Interviewer: The target is the bacterial medium/long-chain acyl-CoA thioesterase YigI: MGDFDIREQIQASLDASPFAVFCGFRAEEADKAAGRLVLRMPMRPDMERLADSGQMHGGPIACLIDTAGCYAATLVLGHGVPTINFRTDYLRPVIDSGLTAVAVVRRAGRTVTVADVDVFDDRERLVATGRATFGSRAG

The starting minibinder is: NITIEELKKNESFKESLEGMFKSIANQPGREEARLRLVEQWGKLAAKRGVDSPEDQAEYRAWARELLDAQ

The two are predicted to dock like this:
Amino acid sequence: MGDFDIREQIQASLDASPFAVFCGFRAEEADKAAGRLVLRMPMRPDMERLADSGQMHGGPIACLIDTAGCYAATLVLGHGVPTINFRTDYLRPVIDSGLTAVAVVRRAGRTVTVADVDVFDDRERLVATGRATFGSRAG
Amino acid sequence: NITIEELKKNESFKESLEGMFKSIANQPGREEARLRLVEQWGKLAAKRGVDSPEDQAEYRAWARELLDAQ
């Protein structure tokens, strides 16, 4: 009897969310013991800051950070959690590139869970970073 | 591939589905929203061979029992 891959379970959760489907989020790696999730988001024309610029708007980037952190917390806790707050630092423009977010849970406490998220472009440059705080109870 | 009987006994599958049920607010009048999770886990099951209409129907009934037990 084989076990289901934890990455596939995270992807099933993303696929249940119309907003996550709209963003095109793909779980590429999931490691429960390390509290680490790698989430991919493609570039889409609807994400452009200005038409035909190739530059991604900051909004999708913030959504990626929130989602990657939240689902990394889900990996560790075994259930989904609500976001309390998060911070996004935009470090470099994103031009003609999709994004890869690496989320790592720093602490999963009884009341709050904290994750750090680093975001890289297709050239592996750090384009954004953030820290997110989630409630640890299901929600 | 697994059978429907083996699926129902798979603790990883069951626990992950139940974990997601706990995450979605139970809103009177919107009970069907949580069935979207049943749908997505059904696709996971289908990838592992639980893919006949009969097995999918049995899966959905069982998953609904898990939901109702919340």

Designer: Every structure and outcome here is computed, with nothing measured in an assay.

Interviewer: Is my colleague right that the binder's G19S/Q40S variant binds more poorly than the start?

Designer: Yes, by prediction. Binder Gly19 grazes the target's Gly78 to Gly80 loop, while Gln40 rests against target helix residues Ala12, Asp15 and Ala16. The variant has no reliable placement, so neither swap can be singled out.

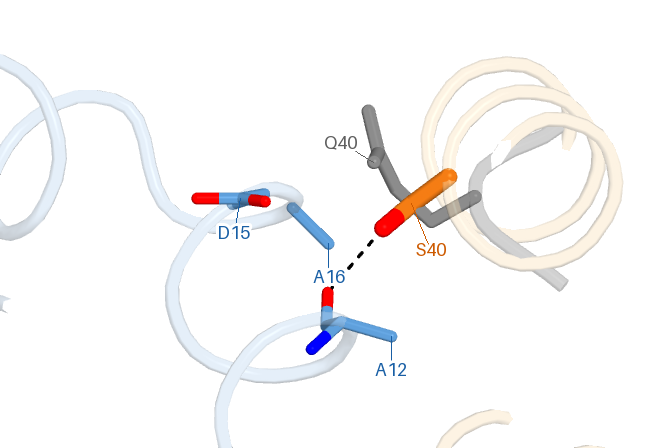
Q40S by target Ala12, Asp15 and Ala16, with the old side chain gray, the new orange and target residues blue. Each close-up shows one of several predicted models, with close polar atoms joined by dashes; the text counts only contacts that most of the models share.

Interviewer: K22E/R48D: keep or toss?

Designer: Toss; predicted binding worsens. Binder Lys22 brushes target Ala138 and Gly139, and Arg48 lies against target Phe4 while hydrogen-bonding to the Asp3 backbone. The new pose is uncertain, but aspartate cannot donate that bond and may be repelled by target Asp3.

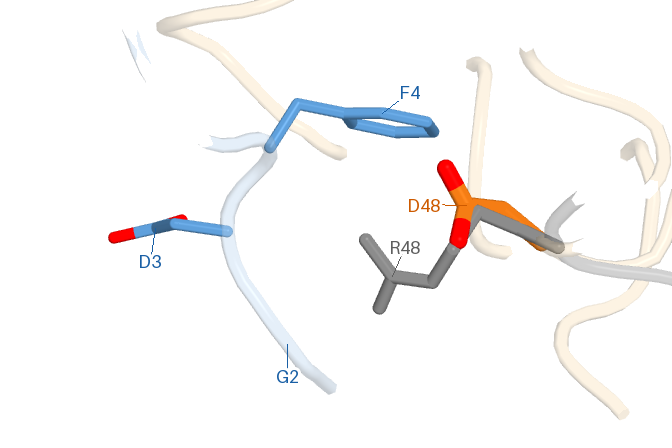
R48D, overlaid on the earlier pose, by target Gly2, Asp3 and Phe4.

Interviewer: How does S16L/S23Y fare against the incumbent?

Designer: About equally in the model, so the start stays. The binder's serines lose hydrogen bonds to target Gln9 and the Gly80 backbone. Leu16 instead lies against target Gln9 and Gly78, and Tyr23 covers target Gly80, Val81, Pro82 and Gly139. Broader packing may offset the lost bonds.

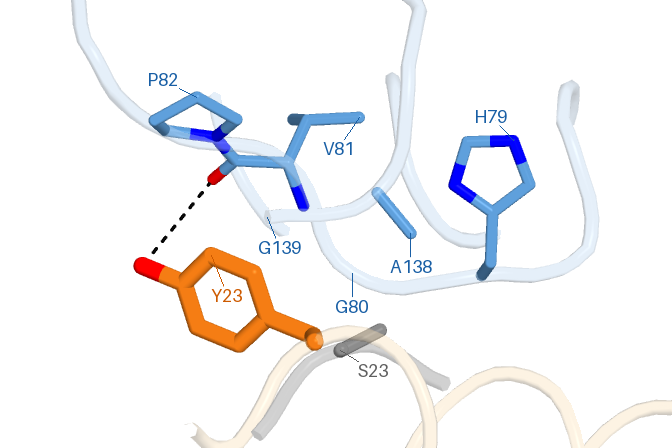
S23Y by target His79 to Pro82, Ala138 and Gly139.

Interviewer: Does F13S/S23D weaken the interaction?

Designer: Yes, it is predicted to. Binder Phe13 nestles against target Phe4, and Ser23 bonds to the target's Gly80 backbone. No dependable pose emerges, but losing the ring plausibly opens a hole in the nonpolar packing, and aspartate may suit that backbone poorly.

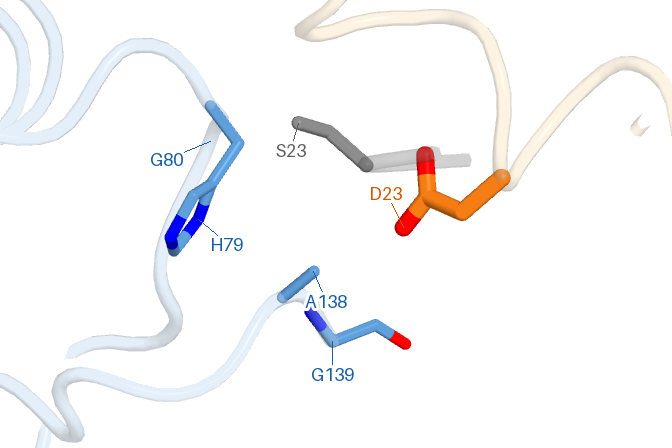
S23D by target His79, Gly80, Ala138 and Gly139.

Interviewer: Would I2M/Q40K hold the target more firmly?

Designer: No, less firmly, as modelled. Binder Ile2 also meets target Phe4, and Gln40 lies on the target helix. Lysine might seem a good partner for target Asp15, but the variant's placement is too uncertain to show any pairing.

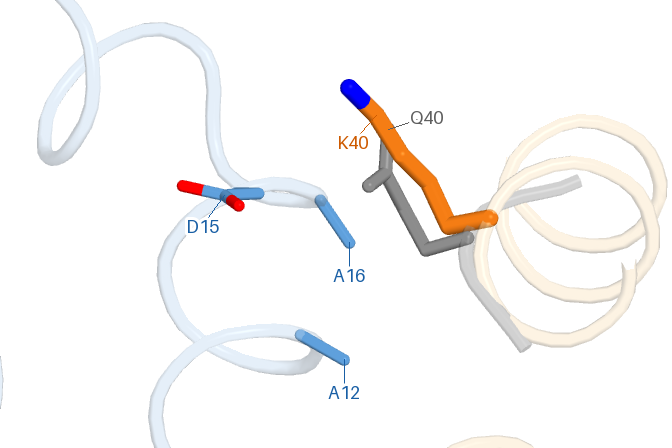
Q40K by target Ala12, Asp15 and Ala16.

Interviewer: My colleague thinks E6Y/F13M binds more poorly. Is that true?

Designer: The prediction agrees. Binder Glu6 only skims target Met1, whereas Phe13 presses against target Phe4. Flexible methionine may be a poor substitute for a flat ring, though without a trustworthy pose I cannot exclude the tyrosine as the cause.

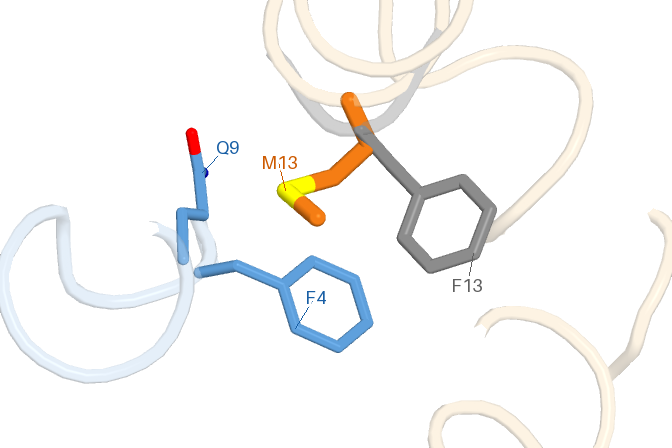
F13M, overlaid on the earlier pose, by target Phe4 and Gln9.

Interviewer: Keep or toss S16Q/G19Q?

Designer: Toss; computed binding drops. Binder Ser16 hydrogen-bonds to target Gln9, and Gly19 sits beside the target's His79 loop. Two long glutamines may crowd this face of the binder's second helix, although their contacts remain unresolved.

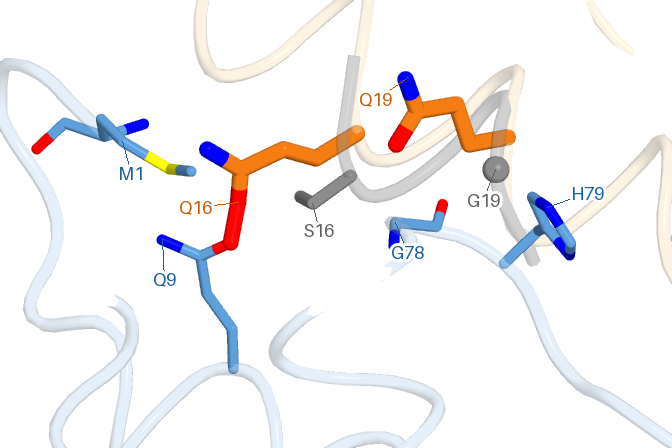
S16Q/G19Q by target Met1, Gln9, Gly78 and His79.

Interviewer: Briefly, how does Q40S/R48H fare?

Designer: Better, by prediction, and it becomes the incumbent. Where Gln40 only packs, binder Ser40 hydrogen-bonds to the target's Ala12 backbone, still touching Ala16. Binder His48 stays against target Phe4 and trades the Asp3 backbone bond for one to target Glu8. Since Q40S loses alongside G19S, the accompanying swap seems to matter.

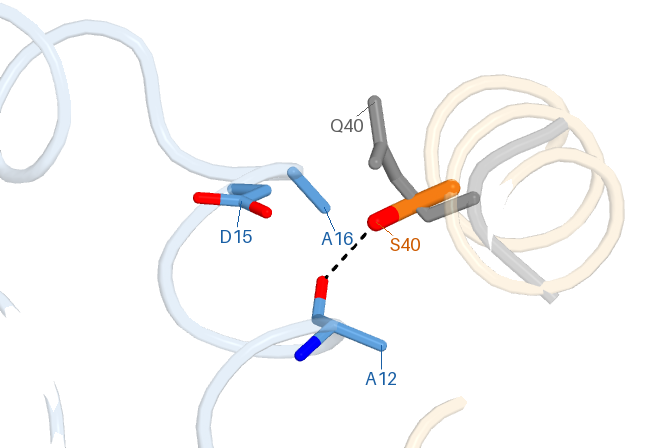
Q40S by target Ala12, Asp15 and Ala16.

Interviewer: Does I2M/S40V weaken the interaction?

Designer: Yes, the predicted weakening is large, with no credible pose. Valine lacks the hydroxyl that binder Ser40 offers the target's Ala12 backbone. I2M, beside target Phe4, has now appeared in two losing variants, so it may contribute too.

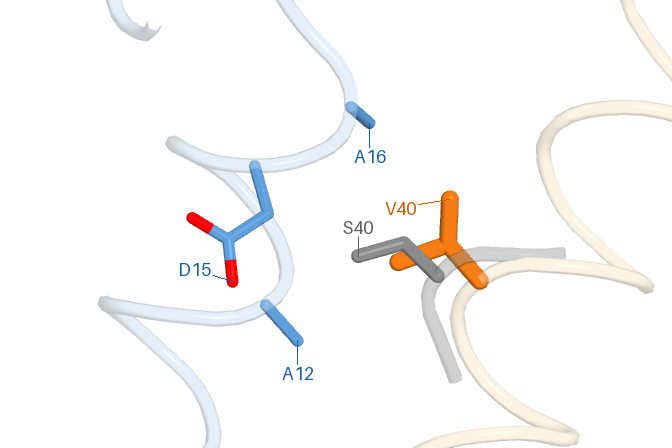
S40V by target Ala12, Asp15 and Ala16.

Interviewer: Would S12H/H48Y give a firmer hold?

Designer: No, a looser one is expected. Binder Tyr48 preserves the contact with target Phe4 and the bond to Glu8. However, binder His12 loses serine's hydrogen bond to target Gln9, and binder Ser16 stops packing there, which makes S12H the likelier cause.

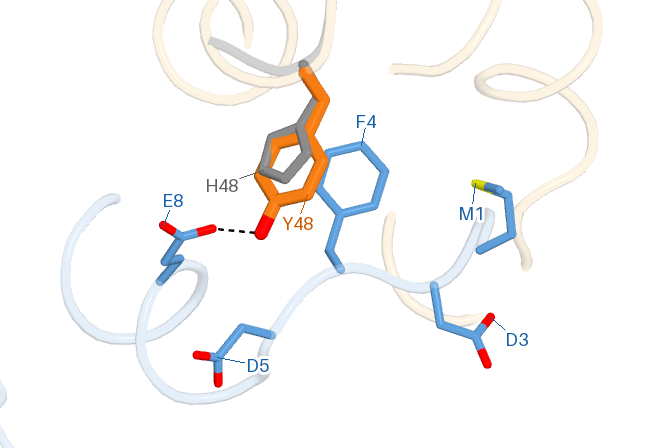
H48Y by target Asp3, Phe4 and Glu8.

Interviewer: Does F13H/E15D bind more poorly, as my colleague suspects?

Designer: Yes, far more poorly in the model, which cannot place it reliably. Binder Glu15 hardly reaches target Gly78, so I suspect the polar histidine replacing Phe13 against target Phe4. Serine, methionine and histidine all lose at this position, though always with a second swap.

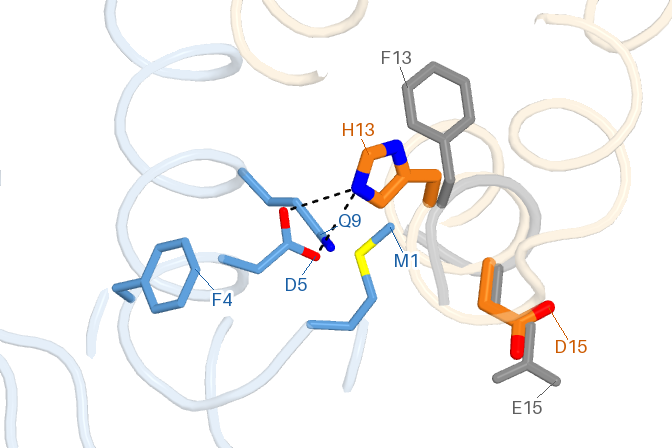
F13H/E15D by target Met1, Phe4, Asp5 and Gln9.

Interviewer: M20A/L67F: keep or toss?

Designer: Keep; predicted binding improves greatly, making this the incumbent. Binder Met20 leans on target Ser13, yet Ala20 makes no lasting target contact, nor does binder position 67 before or after. Binder Lys22 now settles against target Ala138. These contacts don't explain so large a gain; perhaps the binder's helices fit together differently.

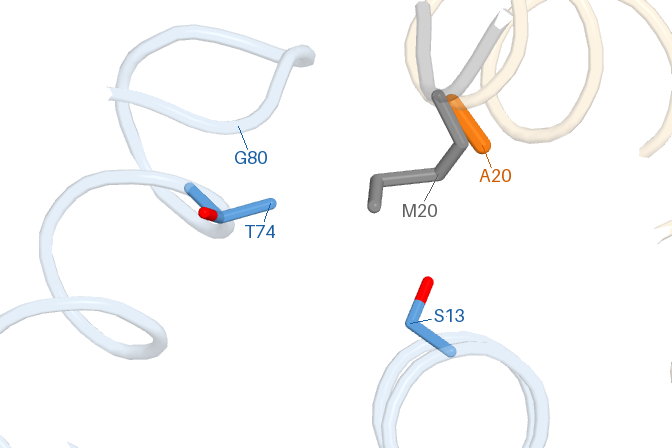
M20A by target Ser13, Thr74 and Gly80.

Interviewer: How does S12N/K22S compare with the incumbent?

Designer: It is predicted to fare worse. Binder Asn12 merely brushes target Asp3, Phe4 and Gln9, losing serine's hydrogen bond to Gln9. Binder Ser22, probably too short to replace lysine's packing, only grazes target Ala138 and His79. Either loss could matter.

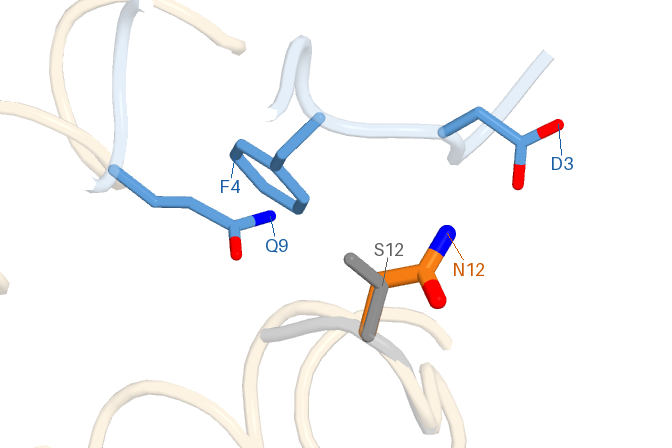
S12N by target Asp3, Phe4 and Gln9.

Interviewer: Does N10F/G19S weaken binding?

Designer: Yes, sharply, as computed. Binder Asn10 touches target Phe4, whereas Phe10 lies on target Met1, Gly2 and Asp3. Binder Ser19 gains hydrogen bonds to the target's Gly78 and His79 backbone, but binder Ser23 loses its bond to target Gly80. The new contacts may displace more useful ones.

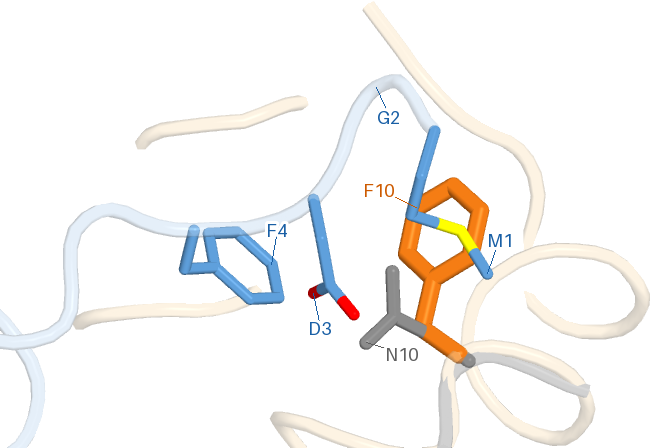
N10F by target Met1 to Phe4.

Interviewer: With E39K/W41F, would the binder hold on more firmly?

Designer: No, about as firmly by prediction, so the incumbent stays. Binder position 39 makes no stable target contact with either charge. Binder Trp41 touches target Gln9 and Ala12, and Phe41 retains only Ala12, suggesting that a smaller ring can serve.

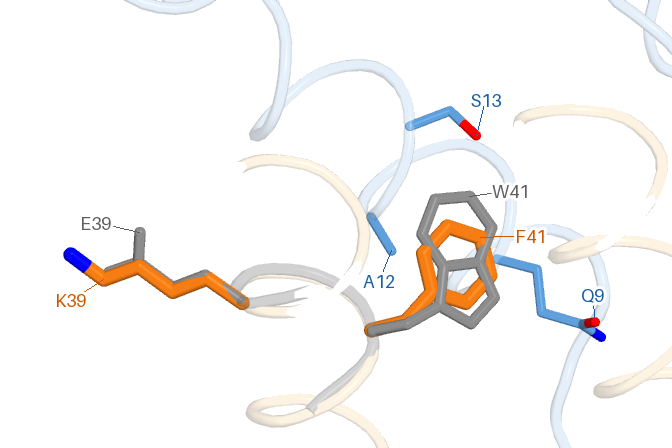
E39K/W41F by target Gln9, Ala12 and Ser13.

Interviewer: My colleague expects poorer binding from N10D/W41L. Do you agree?

Designer: Yes, modelled binding is far poorer. Binder Asp10 still meets target Phe4, and Leu41 keeps target Ala12 while losing Gln9, just as phenylalanine does, so contacts alone don't account for it. A negative charge near the target's acidic N-terminal stretch may hurt, or binder position 41 may need a ring.

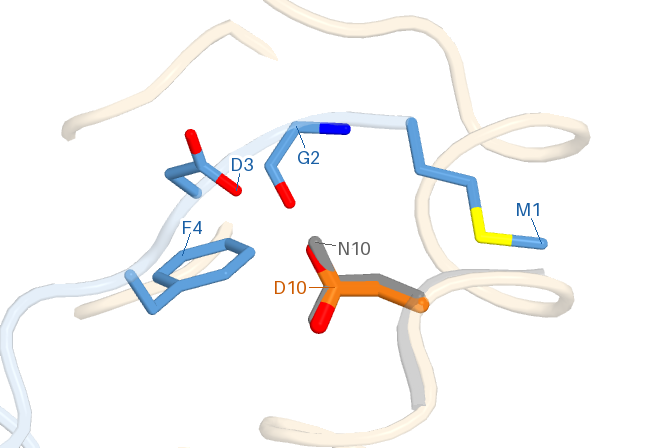
N10D by target Met1 to Phe4.

Interviewer: Which design is best overall?

Designer: The one carrying M20A/Q40S/R48H/L67F, confidently placed and predicted to bind far better than the start: NITIEELKKNESFKESLEGAFKSIANQPGREEARLRLVESWGKLAAKHGVDSPEDQAEYRAWARELFDAQ

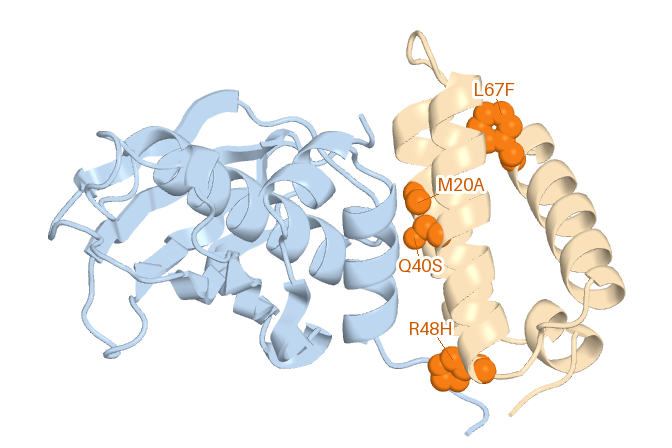
The final complex, with the target pale blue, the binder pale orange and side chains differing from the start as orange spheres.

Interviewer: What does this target want from a binder?

Designer: The predictions favor surrounding target Phe4 with nonpolar binder residues Ile2, Leu7, Phe13 and Leu44, edged by Asn10 and His48. They also favor small hydroxyl side chains on the binder: Ser12 and Ser16 for target Gln9, Ser23 for the target's Gly80 backbone, and Ser40 for its Ala12 backbone. Leucine and tyrosine together are tolerated at binder positions 16 and 23.

Target Glu8 takes a hydrogen bond from binder His48 and a salt bridge from binder Lys47. An aromatic ring at binder position 41 covers target Ala12, binder Arg36 and Leu37 rest on target Ala16, and binder Lys22 reaches target Ala138. The binder's Ala20 and Phe67 are favored as a pair despite making no steady target contact.

In the binder, the predictions disfavor replacing Phe13 or Ser12, enlarging Gly19, methionine at 2, valine or lysine at 40, phenylalanine at 10, and aspartate at 10, 23 or 48. Because the swaps all come in pairs, each single-position preference remains an inference.